The target is a DUF488 domain-containing protein from Chromobacteriaceae: MAIEIRLERVEGCRKPPAGAFLVDGKWPRGLPRSALAAGHWLPRVMPTEELVAWMRLQPLRWSTFCDIYWADMSNNPARWKPLLDAMELGGLVLLHSGEADERSPVRALADFLLARYRERHAEGAEA

The starting design is a 65-residue minibinder: SYEKLIEIYVKEAAYNHRLEKEAIANGDPQKDIDKYKNGFITSLALFREAVPMLLKEMARNAARQ

Predicted structure:
């Protein structure tokens, strides 16, 4: 059974799915703090504004953007450990601002988490 | 130009991260691994400092039209 990550826009979400994580750097207006479980707001897990702005100036640099972002994430596992733990329990819902097309920052986060999940469950894992 | 400078910092960050991963896989001393990690951190910090300057340069150039 393949593990999947649901990406949900916070703008259209009145009541988040149970266990959802907010990965926006700012708390959205109109979302009550009680809508999320304690510890389910992770404002520092997304790529920095500078990296996103740089990528938008040169959209053909998507792979380089991901390489830099994923390297920074690999150096800071505490930022995303709760998300990987949620995937181990059966699934993950990420609440985010804006659209989640194939080359959006939240997609880069999702792809990173899927890779980490696959590595943890791969036979013959690297030392 | 700031665009050229940023390209250098991005390449150096990627290079240092690749060397860090290689050093871990080879069982190299922790000091060498930390050297490459610090190189990535430094290059990324310089990148983050340079991006606002690029954006200001671009805004000035657009205003001249």
């Amino acid at each position: 059974m393949a593990i999947e990550i649901r990406l949900e826009r916070v703008e259209g979400c009145r009541k988040p799915p149970a266990g959802a994580f907010l990965v926006d750097g700012k708390w959205p207006r109109g979302l009550p703090r009680s809508a999320l479980a304690a510890g389910h707001w992770l404002p520092r897990v997304m790529p920095t504004e500078e990296l996103v702005a740089w990528m938008r100036l040169q959209p053909l640099r998507w792979s380089t953007f991901c390489d830099i972002y994923w390297a920074d994430m690999s150096n800071n596992p505490a930022r995303w450990k709760p998300l990987l733990d949620a995937m181990e329990l059966g699934g993950l819902v990420l609440l985010h601002s804006g659209e989640a097309d194939e080359r959006s920052p939240v997609r880069a986060l999702a792809d990173f988490l899927l890779a980490r999940y696959r590595e943890r469950h791969a036979e013959g894992a690297e030392a | 130009s700031y665009e050229k400078l940023i390209e250098i910092y991005v390449k150096e960050a990627a290079y240092n991260h690749r060397l860090e991963k290689e050093a871990i896989a080879n069982g190299d001393p922790q000091k060498d691994i930390d050297k490459y990690k610090n190189g990535f951190i430094t290059s990324l910090a310089l990148f983050r400092e340079a991006v606002p300057m690029l954006l200001k340069e671009m805004a000035r150039n657009a205003a001249r039209q």

The site is largely helical. Binder helix 1 sets Ile6 and Val10 against target Trp54, with Val10 also reaching target Ile68 and His17 resting on target Ala71. From helix 2, Lys37, Phe40 and Leu44 cover the target patch of Ala71, Asp72 and Asn75, while Phe47, Val51 and Met58 cover target Glu50, Leu51, Trp54 and Leu57. Binder Arg48 lies against target Glu50 and forms a salt bridge with Asp72. All structures and binding effects described here are computed, and none has been measured in a laboratory. Each step mutates the binder and is compared with the parent, the best design up to that point.

The first step, Val51Arg, gives a large predicted loss. Valine rests against target Glu50, and although arginine could in principle pair with that acid, the variant has no reliable binding pose. The position probably lacks room for a long, charged side chain.

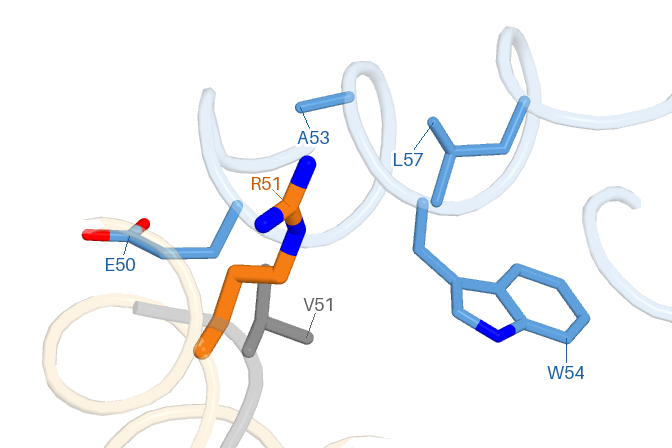
Val51Arg beside target Glu50, Ala53, Trp54 and Leu57, with the old side chain in gray, the new one in orange and target residues in blue. In every panel, a dashed line is a polar contact in that particular model; the text counts only contacts that most of the models share.

Phe40Tyr/Leu54Lys is predicted to be severely damaging. In the parent, Phe40 covers target Ala71 and Asp72, and Leu54 grazes target Leu57. With a hydroxyl added to one and a charge to the other, the binder cannot be placed with confidence, and either mutation could be responsible.

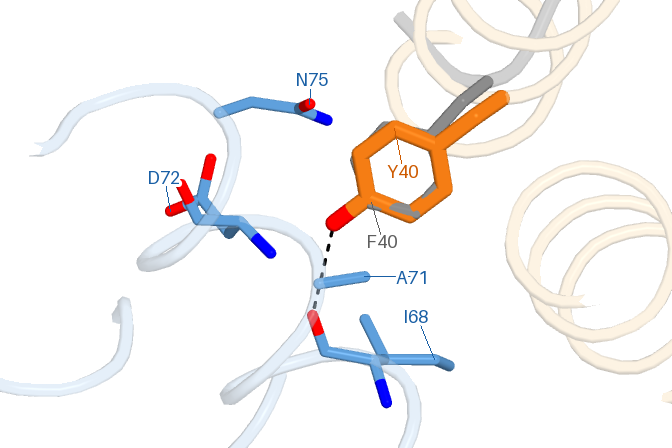
Phe40Tyr with target Ile68, Ala71, Asp72 and Asn75.

Ile6Tyr makes the design far less likely to bind, by the model. Isoleucine's packing against target Trp54 gives way to an uncertain complex, which suggests that a bulky ring fits poorly beside the indole.

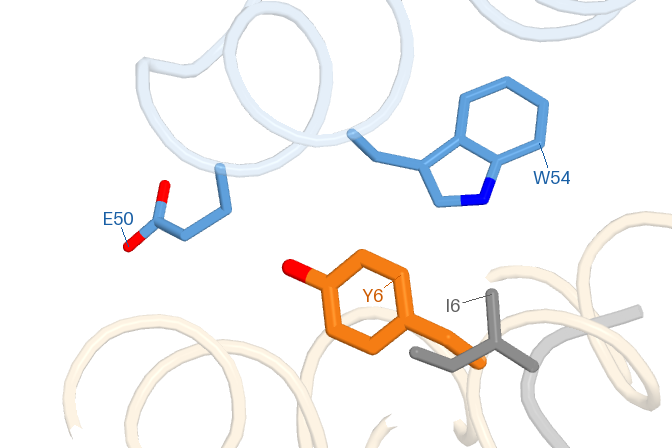
Ile6Tyr near target Glu50 and Trp54.

Ile6His is expected to hurt. The binder adopts a different pose, in which histidine keeps no lasting contact with Trp54 or any other target residue. A polar ring seems a poor substitute for an aliphatic side chain here.

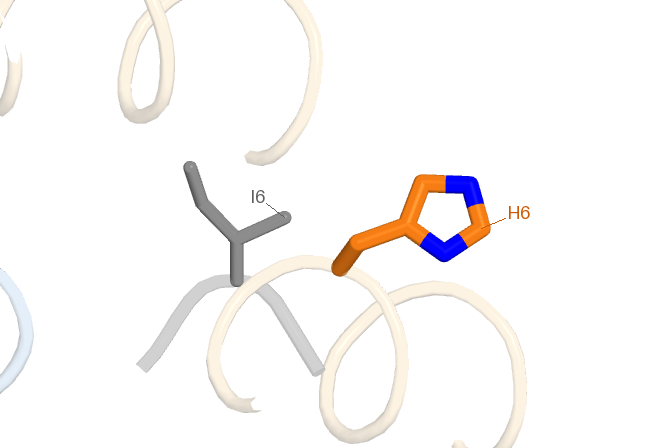
Ile6His, with the old binder laid onto the new pose and no target residue near enough to draw.

Ala13Gly is expected to yield a much weaker binder. The alanine, in helix 1, only brushes target Ile68, yet no dependable pose survives its removal. Glycine's flexibility may destabilize the helix, or the methyl group may matter more than its light contact implies.

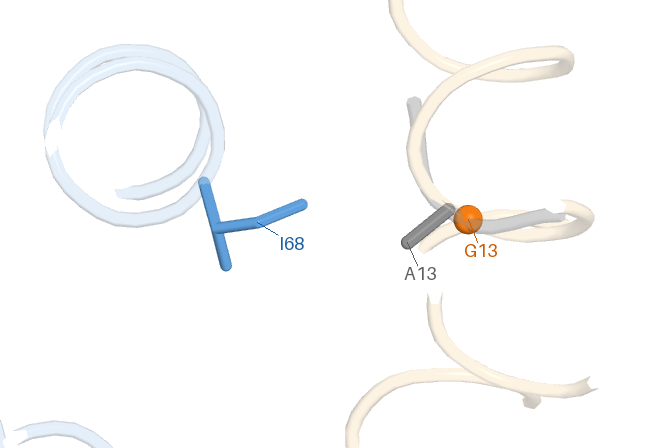
Ala13Gly laid onto the parent's pose, beside target Ile68.

A large predicted loss follows Ile6Met. Methionine is hydrophobic, like the isoleucine that meets target Trp54, but the model finds no convincing arrangement for the complex. Side-chain shape therefore appears to matter as well as hydrophobicity.

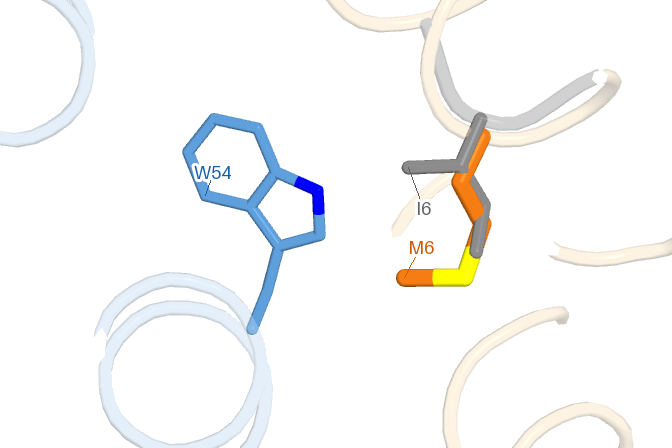
Ile6Met next to target Trp54.

Ala13Glu is expected to hurt badly. A carboxylate replaces the methyl group near target Ile68, and the pose becomes uncertain, plausibly because a larger, charged group is costly beside a nonpolar surface.

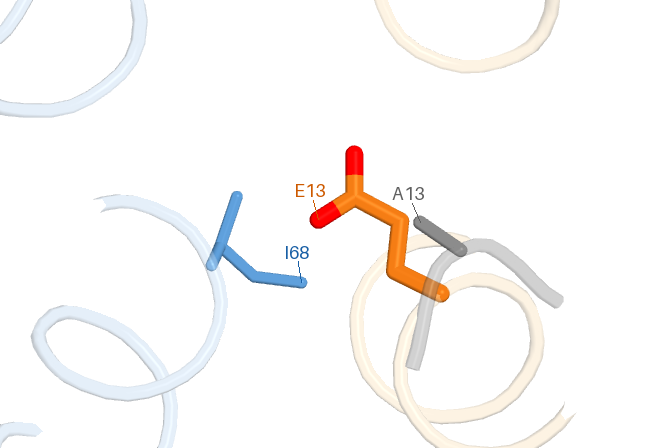
Ala13Glu superimposed on the parent's pose, with target Ile68.

Glu7Tyr is predicted to be highly damaging. Glutamate makes only glancing contact with target Arg61 in this parent, so the contacts do little to explain why the tyrosine variant has no well-defined pose.

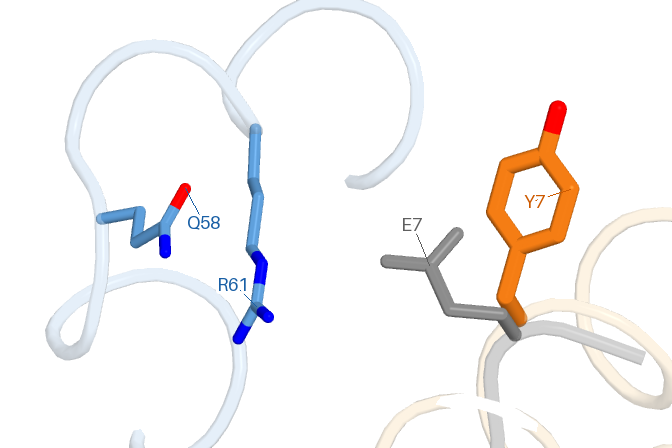
Glu7Tyr near target Gln58 and Arg61.

With Phe40Tyr/Met58Ile, the model rates binding as much less likely. The parent packs Phe40 against target Ala71 and Asp72, and Met58 against target Leu57, whereas the variant cannot be positioned reliably. Tyr40 is common to this pair and Phe40Tyr/Leu54Lys, which casts suspicion on its hydroxyl without isolating it.

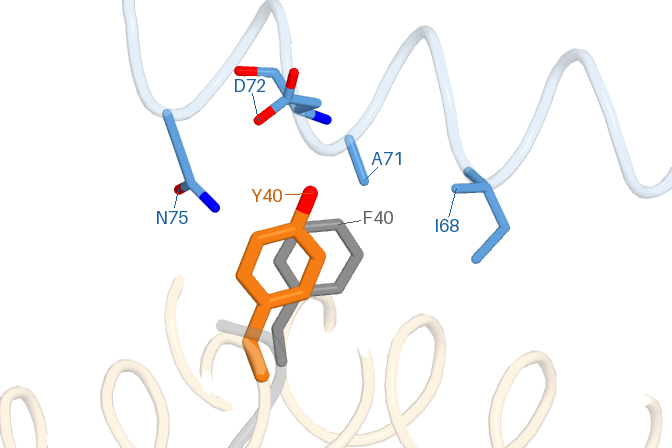
Phe40Tyr among target Ile68, Ala71, Asp72 and Asn75.

Ile6Val brings a predicted gain and replaces the starting design as the parent. Valine touches target Trp54 more lightly than isoleucine does, and binder Phe47 loses its packing on target Glu50, so the contacts do not account for the gain. Set against tyrosine, histidine and methionine, the result suggests that a small, beta-branched residue lets the helix sit more comfortably.

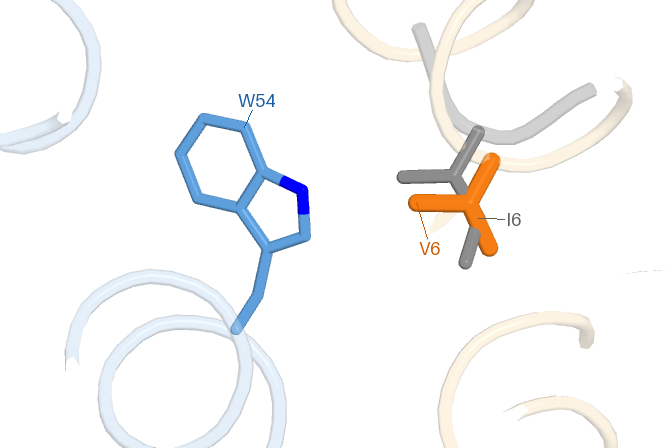
Ile6Val beside target Trp54.

On the Val6 parent, Glu7Tyr gives a large predicted loss. Here glutamate forms a salt bridge with Arg61, in a target loop, while tyrosine finds no stable partner. The cause could be the missing charge pair or the added ring.

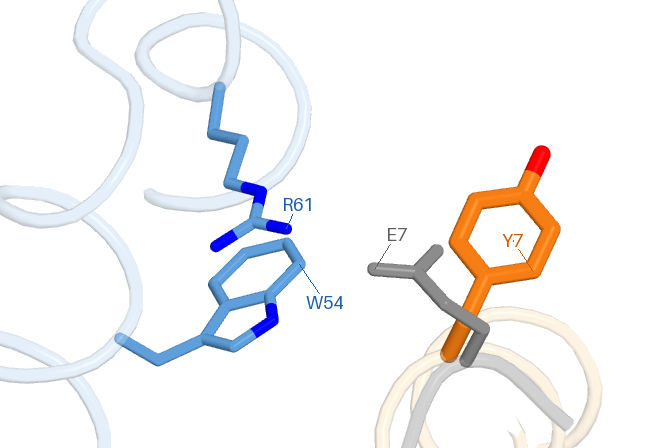
Glu7Tyr with target Trp54 and Arg61.

Leu44Phe is predicted to be advantageous and is carried forward. Leucine meets target Asp72, and phenylalanine keeps that contact while extending to Ile68, probably burying more nonpolar surface. Nearby, binder Phe47 regains target Glu50, and binder Arg48 trades its salt bridge with target Asp72 for packing against Thr48 and Glu50.

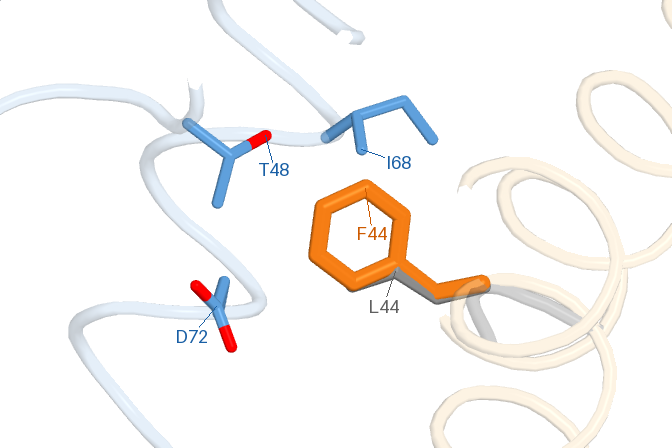
Leu44Phe with target Thr48, Ile68 and Asp72.

Glu20Phe leaves predicted binding about the same and is not retained. Glutamate just skims target Asn75 and phenylalanine makes no persistent contact, as might be expected at the rim of the interface.

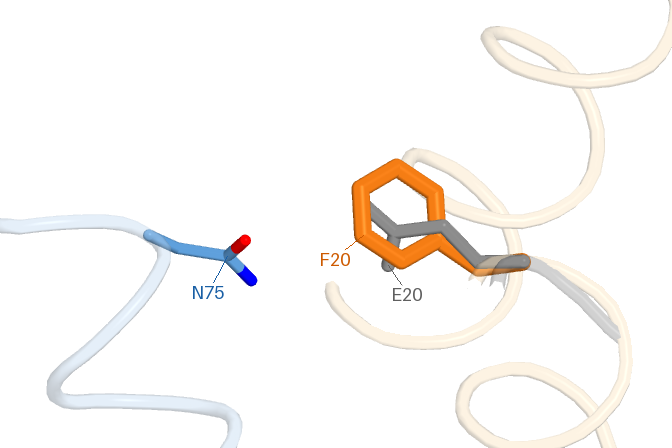
Glu20Phe near target Asn75.

Lys11Asp/His17Asn is expected to make a stronger binder, and both mutations join the parent. Lys11 has no regular partner, whereas Asp11 forms a salt bridge with target Arg61. Asn17 rests on target Ala71 as histidine does, and binder Glu7 gains a hydrogen bond to target Trp54. Reversing the charge near an arginine is an appealing explanation, but the effects of the two mutations cannot be separated.

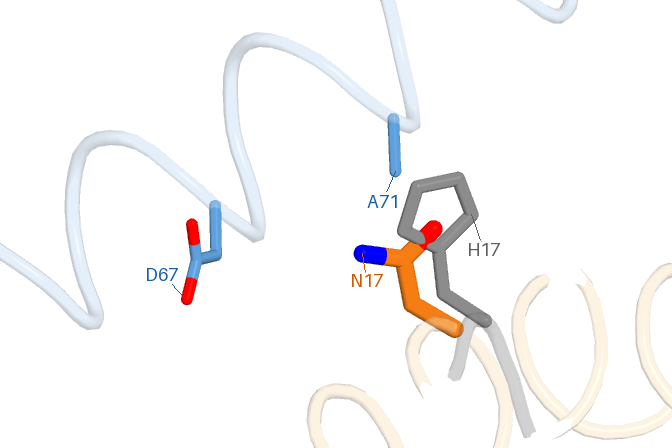
His17Asn beside target Asp67 and Ala71.

Asp11Glu is predicted to be tolerated, with no clear benefit, so aspartate stays. The longer acid preserves the salt bridge with target Arg61, although binder Glu7 loses its hydrogen bond to target Trp54. Side-chain length seems to matter little between these two acids.

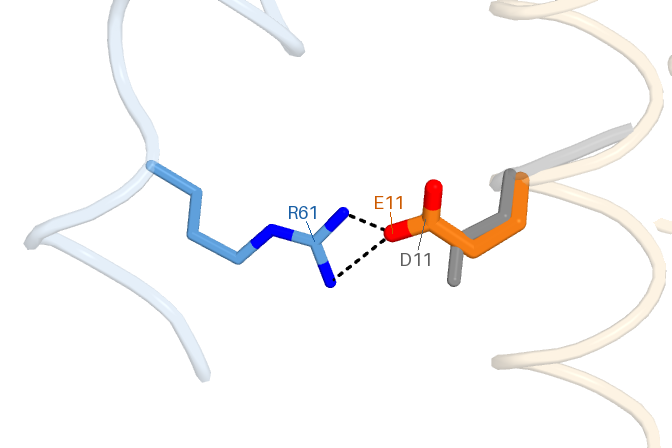
Asp11Glu next to target Arg61.

Glu7Ser is expected neither to help nor to hurt, and the parent keeps glutamate. Serine gives up both the hydrogen bond to target Trp54 and the salt bridge with Arg61. These interactions appear dispensable here, perhaps because binder Asp11 also engages that arginine. The predicted losses with tyrosine may thus reflect its bulk, though they arise in parents lacking Asp11.

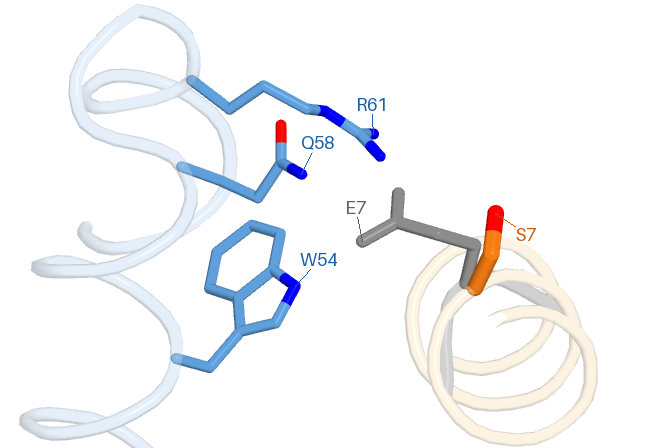
Glu7Ser with target Trp54, Gln58 and Arg61.

The Pro52Lys variant is about as likely to bind as the parent, by the model, and is not adopted. Lysine keeps proline's packing on target Glu50 and adds a salt bridge to it. Binder Leu55 picks up target Ala53, while binder Phe47 loses target Glu50. These changes may cancel, and a charge pair exposed to water often contributes little.

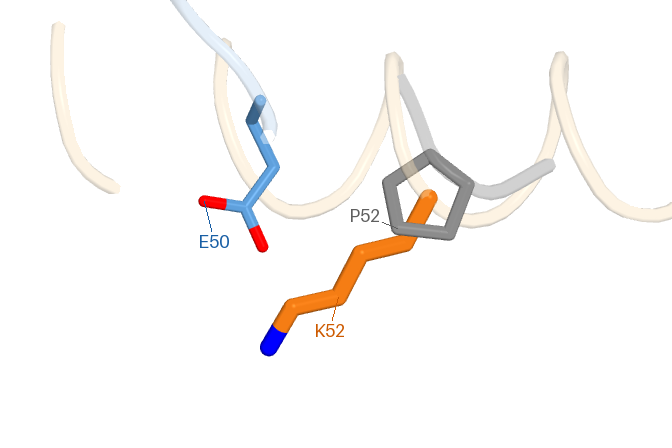
Pro52Lys beside target Glu50.

Ala13Tyr is predicted to be very damaging. Tyrosine makes more contact than alanine, packing on target Ile68 and Ala71 and hydrogen bonding to the backbone of Asp67 and Ile68. However, binder Glu7, Asn17 and Phe40 lose their respective interactions with target Trp54, Ala71 and Ile68. The ring probably wedges into a space suited to a methyl group and displaces the surrounding interface.

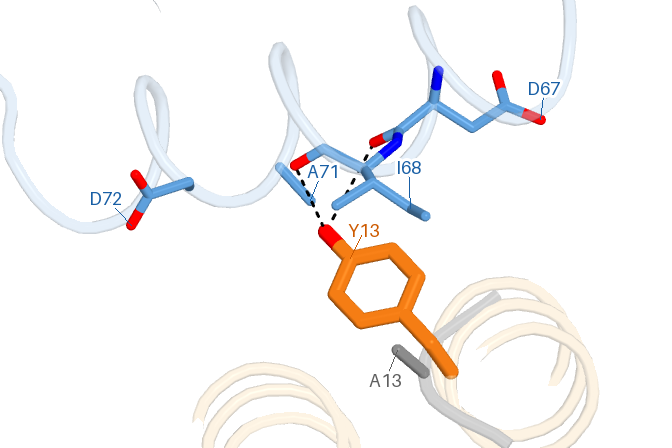
Ala13Tyr among target Asp67, Ile68, Ala71 and Asp72.

Val51Asn produces a steep predicted loss. Asparagine still lies against target Glu50 and adds a hydrogen bond to its backbone, and binder Phe44 reaches target Leu51. Yet binder Asp11 loses its salt bridge with target Arg61, and binder Arg48 no longer packs against target Glu50. Together with Val51Arg, this suggests that a compact, nonpolar residue here keeps the wider interface aligned.

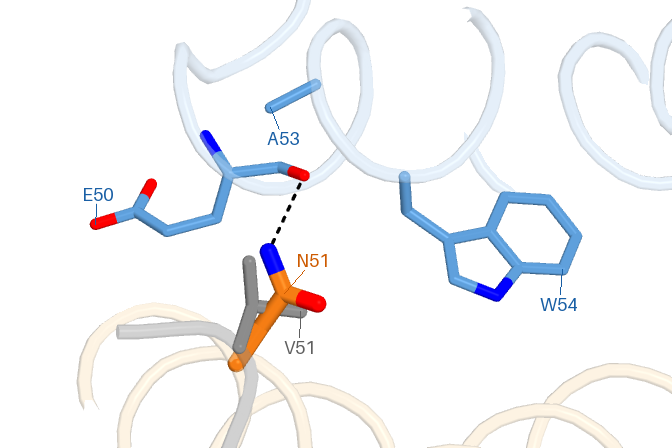
Val51Asn near target Glu50, Ala53 and Trp54.

The best design overall carries Ile6Val/Lys11Asp/His17Asn/Leu44Phe, has a confidently modelled interface and is expected to be a much stronger binder than the starting design: SYEKLVEIYVDEAAYNNRLEKEAIANGDPQKDIDKYKNGFITSFALFREAVPMLLKEMARNAARQ

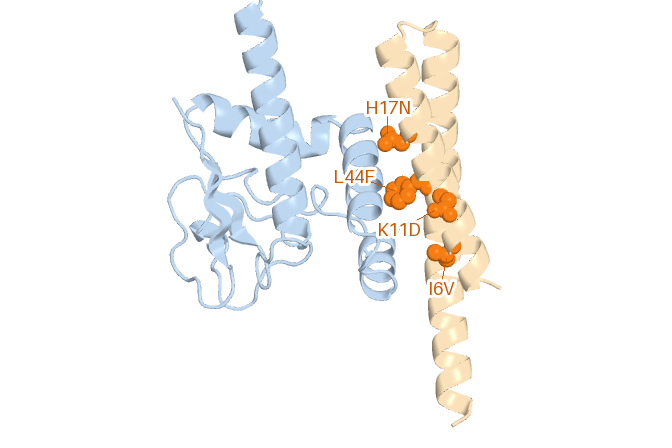
The final complex, with the target in pale blue, the binder in pale orange and side chains that differ from the start as orange spheres.

The predictions favor a binder that lays nonpolar side chains along the target's helices. Binder Phe40 and Phe44 cover target Ile68 and Asp72, with phenylalanine preferred to leucine at position 44, while binder Val10 and Phe47 meet target Trp54, although neither of these two is varied. Around this core, binder Asn17, Lys37 and Met58 rest on target Ala71, Asn75 and Leu57, respectively, and binder Arg48 pairs with target Glu50. An acid at binder position 11, favored in combination with Asn17, complements target Arg61, and either aspartate or glutamate serves.

The model also favors small side chains at three binder positions: valine at 6, alanine at 13 and valine at 51. It disfavors rings or methionine at 6, tyrosine at 7, glycine, glutamate or tyrosine at 13, polar or charged replacements at 51, and possibly tyrosine at 40. Serine at 7, phenylalanine at 20 and lysine at 52 make little predicted difference. On this target, an added hydrogen bond or salt bridge does not by itself ensure a predicted gain, and it has to be weighed against the contacts lost elsewhere.